# Shaping a minibinder for a Streptomyces nitroreductase domain-containing protein

Our target is a nitroreductase domain-containing protein from an unclassified Streptomyces.

Here is the target sequence: MVPALARALAGELVRRADEERRLMRQARDRPAGPWREPLAVCRAGNAEALAVIVRRHGWPTTDRVGAPASTAALMILLHAPDLGLQLGCRDLIAQAAADGLCPALHHAYIADHCAVELGLPQFYGTRVDPVTLRPYPVRRPGTLDERRRDVGLGPLDEQLRRLRDGA

And here is the starting binder: MTAREKVEETLKELRKVVAKGDPSLTELDDLYWRVVGVLMKSKKEGADPEVIQWIKDELSKMTKILIKAGKKMLEDMVANGEI

Predicted complex (target, then binder):
Amino acid sequence: MVPALARALAGELVRRADEERRLMRQARDRPAGPWREPLAVCRAGNAEALAVIVRRHGWPTTDRVGAPASTAALMILLHAPDLGLQLGCRDLIAQAAADGLCPALHHAYIADHCAVELGLPQFYGTRVDPVTLRPYPVRRPGTLDERRRDVGLGPLDEQLRRLRDGA
Amino acid sequence: MTAREKVEETLKELRKVVAKGDPSLTELDDLYWRVVGVLMKSKKEGADPEVIQWIKDELSKMTKILIKAGKKMLEDMVANGEI
Repeated sequence: MVPALARALAGELVRRADEERRLMRQARDRPAGPWREPLAVCRAGNAEALAVIVRRHGWPTTDRVGAPASTAALMILLHAPDLGLQLGCRDLIAQAAADGLCPALHHAYIADHCAVELGLPQFYGTRVDPVTLRPYPVRRPGTLDERRRDVGLGPLDEQLRRLRDGA
Repeated sequence: MTAREKVEETLKELRKVVAKGDPSLTELDDLYWRVVGVLMKSKKEGADPEVIQWIKDELSKMTKILIKAGKKMLEDMVANGEI
């Protein structure tokens, strides 16, 4: 990838992700306010832009666009209203992580996202039901914390404690 | 300003931004590409191979910091119920 193109893609990804984060904060701070519709429009537009980038250039990996932009791409993907895009990118991210081109953590988040969307048990327990504060079902709980450690996550109990304490 | 001074100033700013908390992705991206820009310009100008290698090593250290910052941002999103 030509450096000028990579920098341009990185700039687009981080600007879109930061805009989405700003709207998420507004919607969180004022739940009865008018921010849910702008947030949904922003997420759809960001997902469309990411789909174009991925189709033309492949997954924006850390070695191609830098860590900030690659993280931005993952954030956009996790909120995309397009499960087909999420499933396709999950497989691309799995390949990139296996090749050392992006953090294994990125695959962990999208893999669990897709599992929950499909009604399947999670691999790493990264998703928690926002009402019950319990993780959605997780496969093979006896090796869970080992699997989490392998992708750079802390023990699940620590994550759940932070969620319950940080209200 | 020399290539070394530009890289050192950028890394100092990165450490300050991360220590302050809650950086934007745009802010981190600007710092990253500033160092990549120094590397590319130094290569094009035929800088000393030792300087080129030093910049590459600093960029690698910077990448580890940026990955850790992204991890924290994702963890905070989970804690806030955002993912």

Every structure and every change in binding you will meet is a computer prediction, not a measurement.

## Helix 3 and the loop before helix 2

We begin with E75M, in the binder's third helix. Compared with the parent, meaning the best design so far, the binder carrying E75M shows a large loss of predicted affinity. The original glutamate only grazes Y109 and R162 of the target. The methionine finds no lasting partner, and the whole binder settles into a different position. Perhaps a negative charge near the target's arginine helps to orient the helix, since charges attract even without close packing. We keep the glutamate.

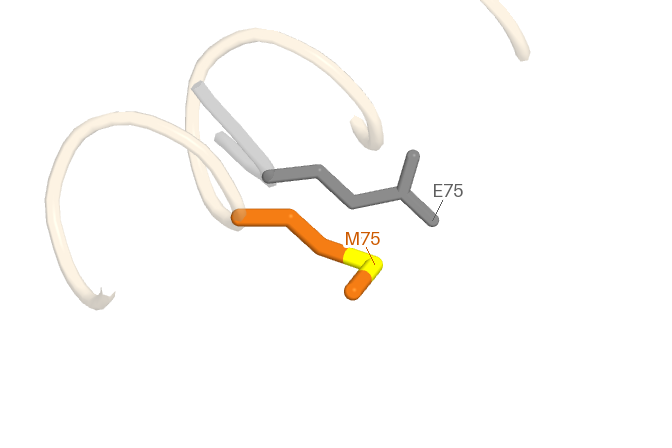
A close-up of E75M, with the old side chain in gray and the new one in orange; target residues would be blue, but none is near enough to draw. Throughout, dashed lines are the polar contacts of just the one model drawn; a bond that most other predictions lack is treated as absent in the text.

Now take S24R, in the loop leading into helix 2. With S24R in place, the target is predicted to be engaged far worse than by the parent. The serine sits at the fringe of the target's D18 and R21, while the arginine variant cannot be placed on the target with any confidence. You might expect an arginine to pair with D18, but it also brings bulk and a positive charge close to R21. Either could be the trouble, though we have no reliable structure to tell us.

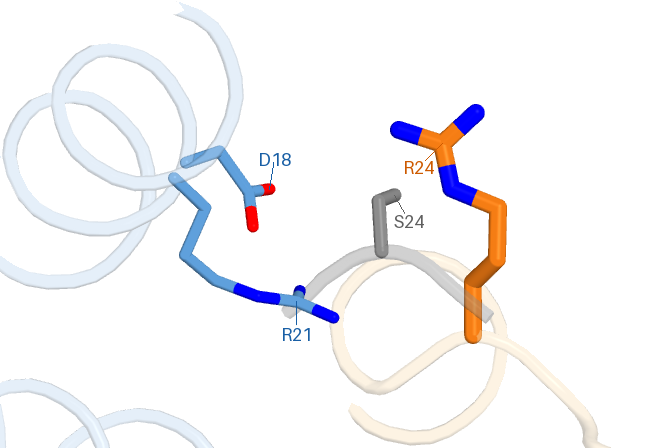
The S24R edit, shown with target residues D18 and R21.

Back in helix 3, swap in A79G and the design ends up a much weaker binder in the prediction. The alanine makes just a glancing contact with the target's L163. Glycine holds on to nothing, and the binder docks differently. So faint a contact seems too little to explain the loss. A likelier cause is that glycine, with its flexible backbone, loosens the end of the helix, next to where the binder's E82 and I83 meet the target.

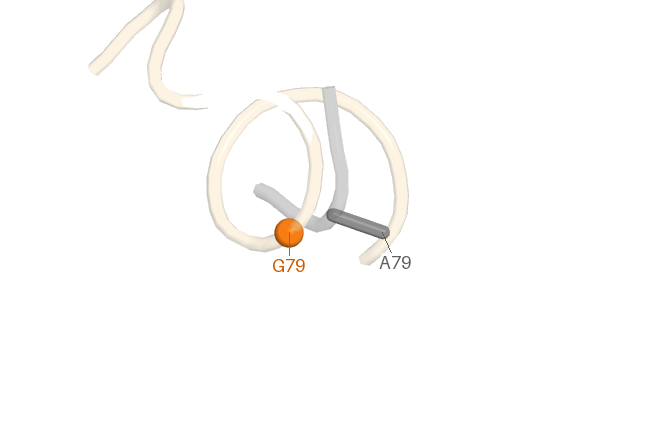
A close view of A79G, with no target residue near enough to be shown.

Next comes E75L. Under this edit, the computed affinity moves sharply downward. The glutamate's light contacts with target Y109 and R162 disappear, leucine makes no stable ones of its own, and the binding arrangement changes. Notice that leucine, like methionine, is very comfortable in a helix. That points us toward the missing carboxylate as the cause, more than toward damage to the helix.

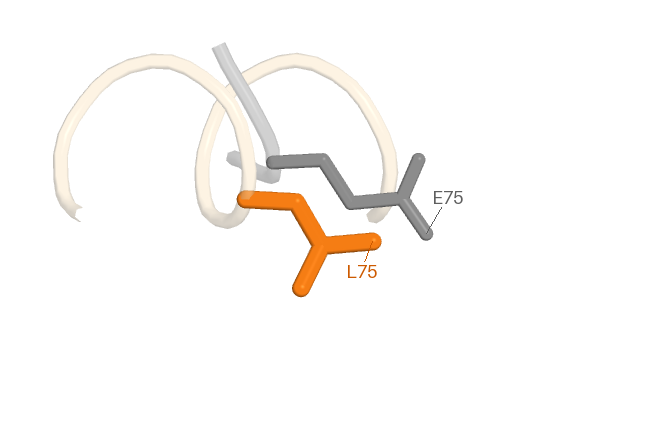
The binder around E75L, where no target residue lies within drawing range.

One turn along the helix, a change is made to the binder: V78Y. The predicted outcome for binding is a steep decline. In the parent, the valine nestles against Y109 and Q159 of the target. The tyrosine has no consistent contact, and the binder sits differently. My reading is that a spot suited to a compact, branched side chain has no room for a long aromatic one. Our parent is still the starting design.

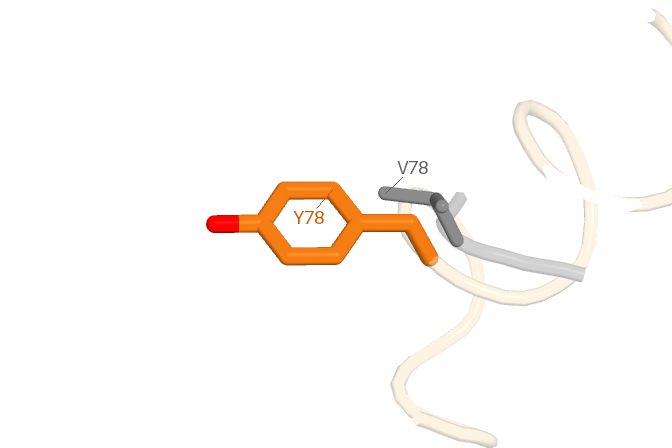
A close-up of V78Y, with no target residue close enough to appear.

## Along helices 2 and 3

Let's move to K44E, toward the far end of helix 2. In comparison to the parent, the binder carrying K44E shows a gain in predicted affinity. Neither the lysine nor the glutamate keeps up any contact with the target, so the local contacts don't explain it. What does appear is a distant one, with the binder's N80 resting against the target's R28. A more negative binder may suit this arginine-rich surface, but that is an inference. K44E is carried forward, and this design becomes the parent.

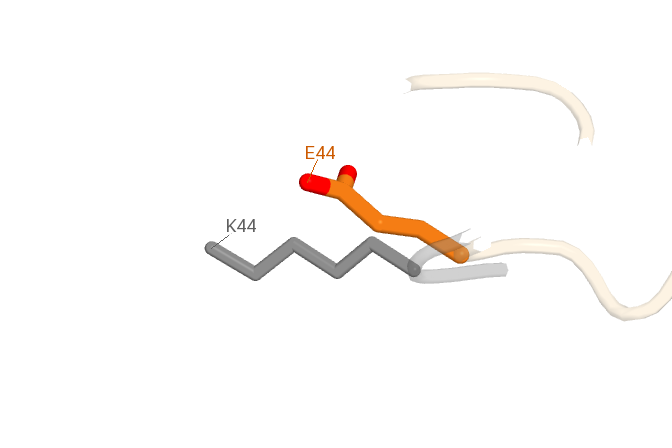
The K44E edit on the binder, with no target residue in drawing range.

On that background we try E75R. With this edit in place, the modelled binder engages the target far less well than the parent does. Where the glutamate brushes target Y109 and R162, the arginine makes no dependable contact, and the binder is repositioned. Arginine is long and polar, so polarity alone does not appear to be enough here. A positive charge could well be repelled by R162.

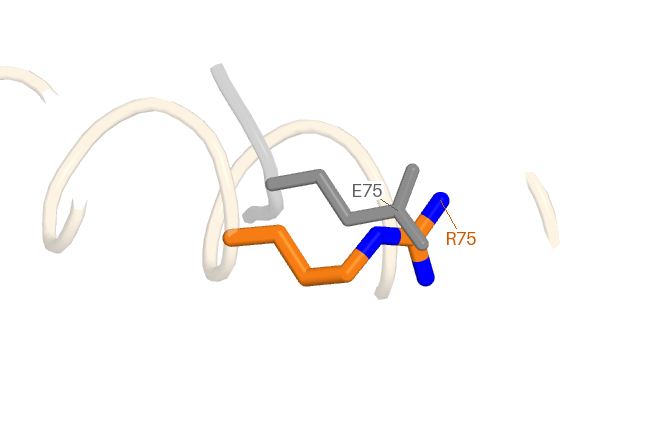
A close view of E75R, without any target residue near enough to draw.

Now to the early part of helix 2. Swap in L28M and we end up with a binder predicted to be much weaker. The leucine lies against the target's P68, and methionine fails to keep that contact. The damage also spreads: binder D29 loses target A10, binder M40 loses target P3, and binder I67 loses target P103. Both side chains are hydrophobic and similar in size, so shape may be what matters. Branched leucine could give the proline ring a firmer seat than flexible methionine does.

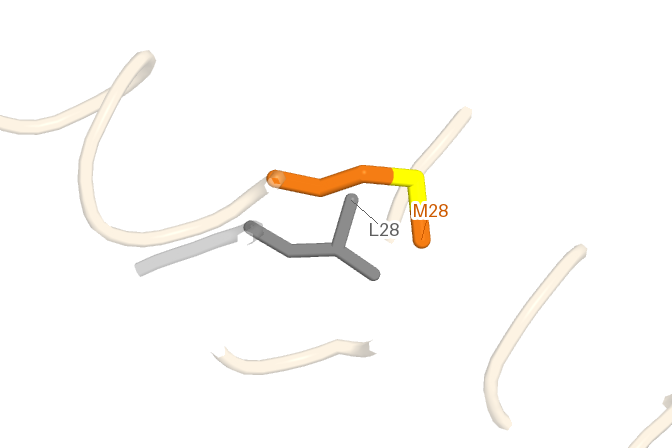
The site of L28M, with no target residue close enough to be included.

We return to the loop for S24H. Under this edit, the expected affinity drops a long way. The serine's marginal contacts with target D18 and R21 are gone, histidine establishes nothing in their place, and the binder adopts another pose. Histidine is mostly neutral, so what it shares with arginine is chiefly being larger than serine. This suggests that the loop needs a small residue here, possibly to let the binder's L25 and T26 hydrogen-bond to the target's D18.

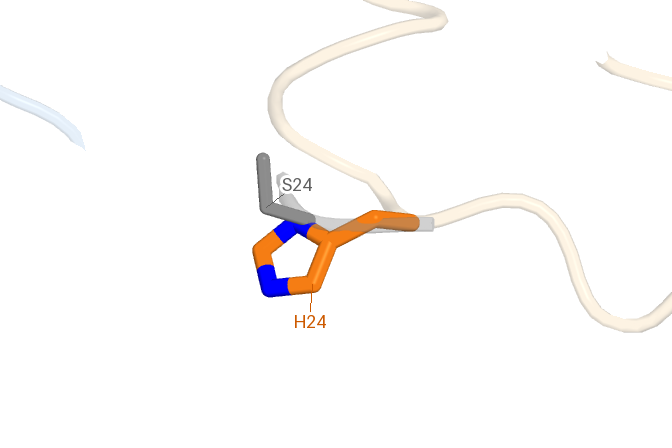
A close-up of S24H, in which no target residue is near enough to show.

## Helix 3 and the target's C-terminal region

Our next change to the binder is E75Y, and the computed outcome for binding is a severe decline. We give up the glutamate's slight touch on target Y109 and R162, and the variant has no trustworthy placement from which to read new contacts. Flexible, branched, positive and aromatic replacements have now all fared badly. Each removes the negative charge, which makes that the simplest explanation.

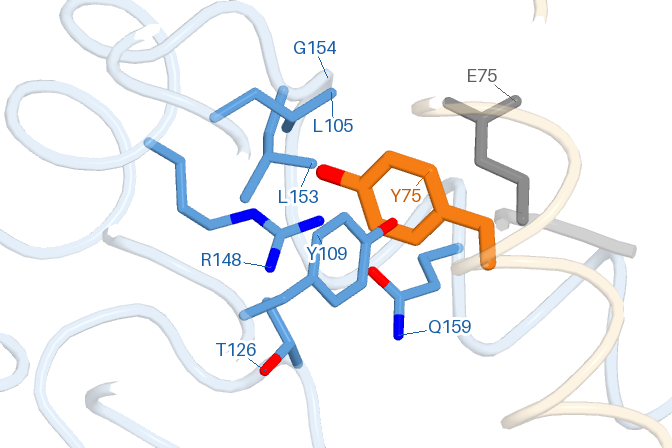
The E75Y edit among target residues including L105, Y109, T126, R148 and Q159.

Consider A79F. Set beside the parent, the binder carrying A79F shows essentially no change in predicted affinity. The alanine hardly reaches the target's L163, whereas the phenylalanine ring leans on both L163 and G166. So there is room for a large side chain, yet the added hydrophobic contact brings no clear benefit. This fits the idea that glycine's problem lies in the backbone. The parent keeps its alanine.

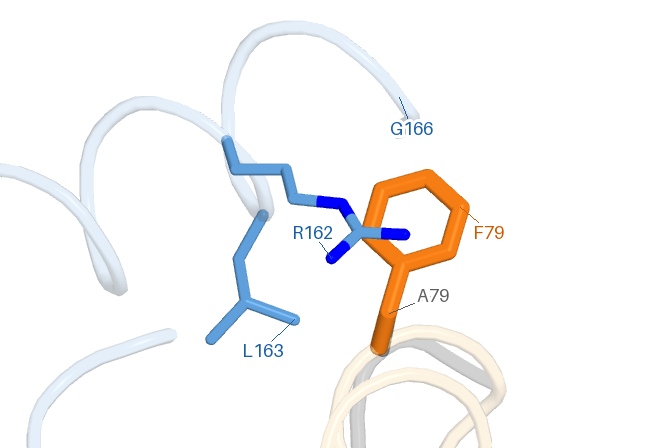
The A79F edit, shown with R162, L163 and G166 of the target.

Then we have K71E. With this edit in place, the target is expected to be engaged much more poorly than by the parent. The lysine lies along the target's L105 and donates a hydrogen bond to the backbone of target G152. Glutamate keeps neither interaction, and the binder's N80 also comes away from target R28. The chemistry offers a plausible reason, because glutamate is shorter and its carboxylate cannot donate that bond. The same substitution helps at position 44, so extra negative charge is no general recipe.

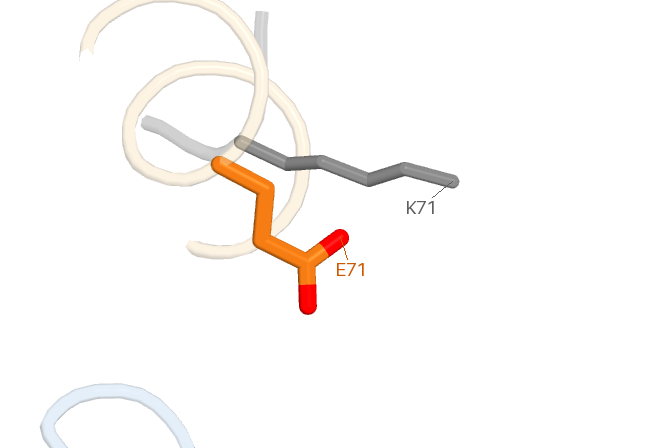
A close view of K71E, with no target residue within drawing distance.

## The target's first helix and its far end

Let's look at W33A, in the middle of helix 2. Swap it in and the binder ends up far weaker, as modelled. The tryptophan spreads across A6, R7 and A10 on the target's first helix and also reaches target V65. With alanine, the binder takes a different pose, in which this residue meets the target's F123 instead. Small alanines on a target helix leave space for a broad ring to lie flat, and a methyl group presumably cannot replace that anchor.

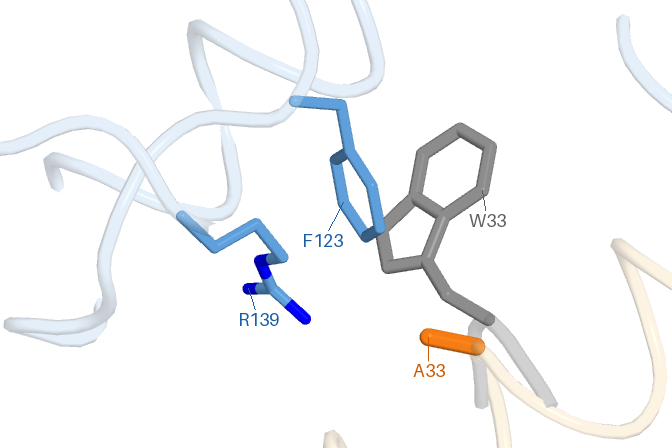
The W33A edit, drawn with target residues F123 and R139.

Two turns farther on is M40L. Under this edit, the predicted affinity moves upward. Methionine and leucine both rest on the target's P3, and elsewhere the binder's M73 loses a contact with target R21, so the contacts don't account for the gain. Leucine has fewer rotatable bonds and may pay less to be held still against a proline. That would echo position 28, although it remains a guess. M40L joins K44E in the new parent.

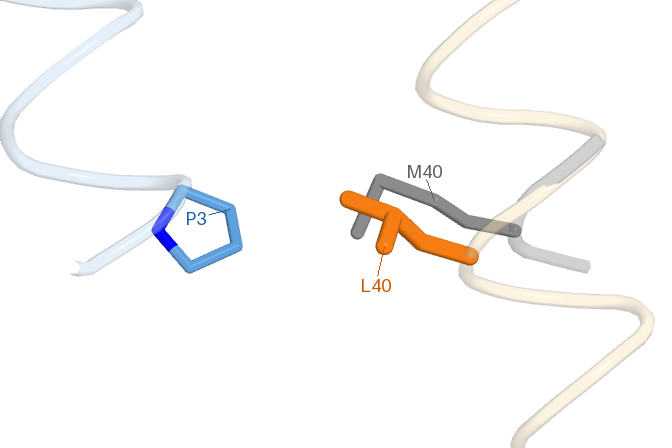
A close-up of M40L beside the target's P3.

Over in helix 3, the binder receives the edit A79M. The predicted outcome for binding is no real change. In this parent, the alanine sits against the target's R162, and methionine keeps that contact while extending to L163. Meanwhile, binder D76 loses its salt bridge to R162, and binder V78 parts from target Q159. The gains and losses may simply cancel. We stay with alanine.

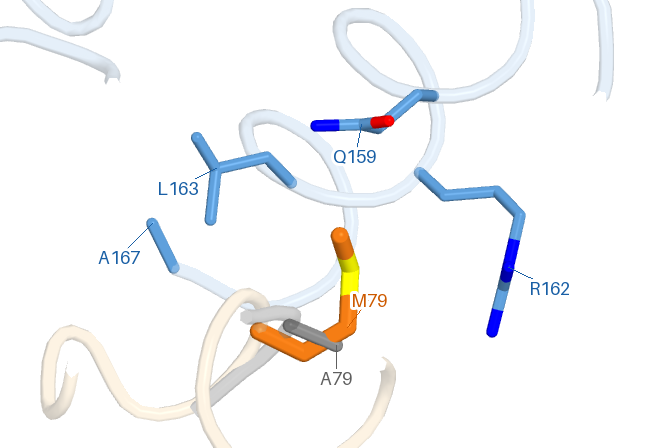
The A79M edit with target residues Q159, R162, L163 and A167.

## The interface as a whole

The best design carries K44E and M40L. It is predicted to bind far better than the starting design, and its interface is modelled with confidence.

Here is its sequence: MTAREKVEETLKELRKVVAKGDPSLTELDDLYWRVVGVLLKSKEEGADPEVIQWIKDELSKMTKILIKAGKKMLEDMVANGEI

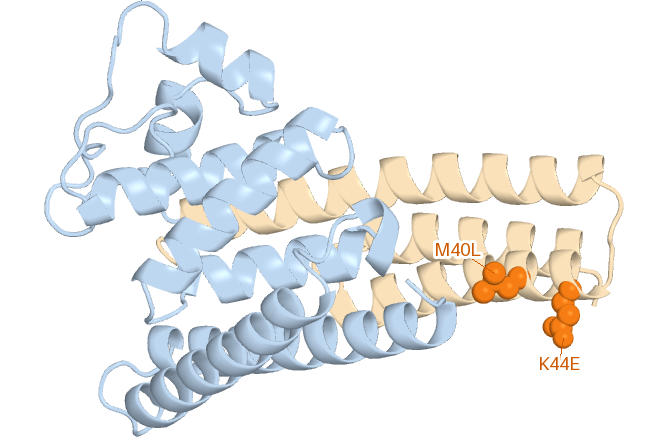
The whole final complex, with the target in pale blue, the binder in pale orange, and the side chains from M40L and K44E as orange spheres.

So what does this target want from a binder? Along the binder's helix 2, the predictions favor hydrophobic side chains of particular shapes: the broad ring of W33 over the target's first helix, and leucines at 28 and 40 against target P68 and P3. They also prefer glutamate to lysine at 44, outside the contact surface.

Around the preceding loop, they favor a small serine at 24. Beside it, binder D22 forms salt bridges with target R21 and R25, while L25 and T26 hydrogen-bond to target D18, although no trial tests those neighbors.

On helix 3, they favor a long hydrogen-bond donor at 71, a glutamate at 75 and a compact hydrophobic residue at 78. Position 79 accepts alanine, methionine or phenylalanine about equally. Untested contacts complete this side: the binder's M73, L74 and M77 gather around target M75, its D76 and E82 pair with target R162 and R28, and its I83 lies against target L78, H79 and Y109.

The predictions argue against bulk at 24 or 78, methionine at 28, a tiny side chain at 33, a reversed charge at 71 and glycine at 79. They also warn us not to treat a lightly touching residue as free to change, because S24 and E75 scarcely meet the target, and every replacement tried at either carries a large predicted cost.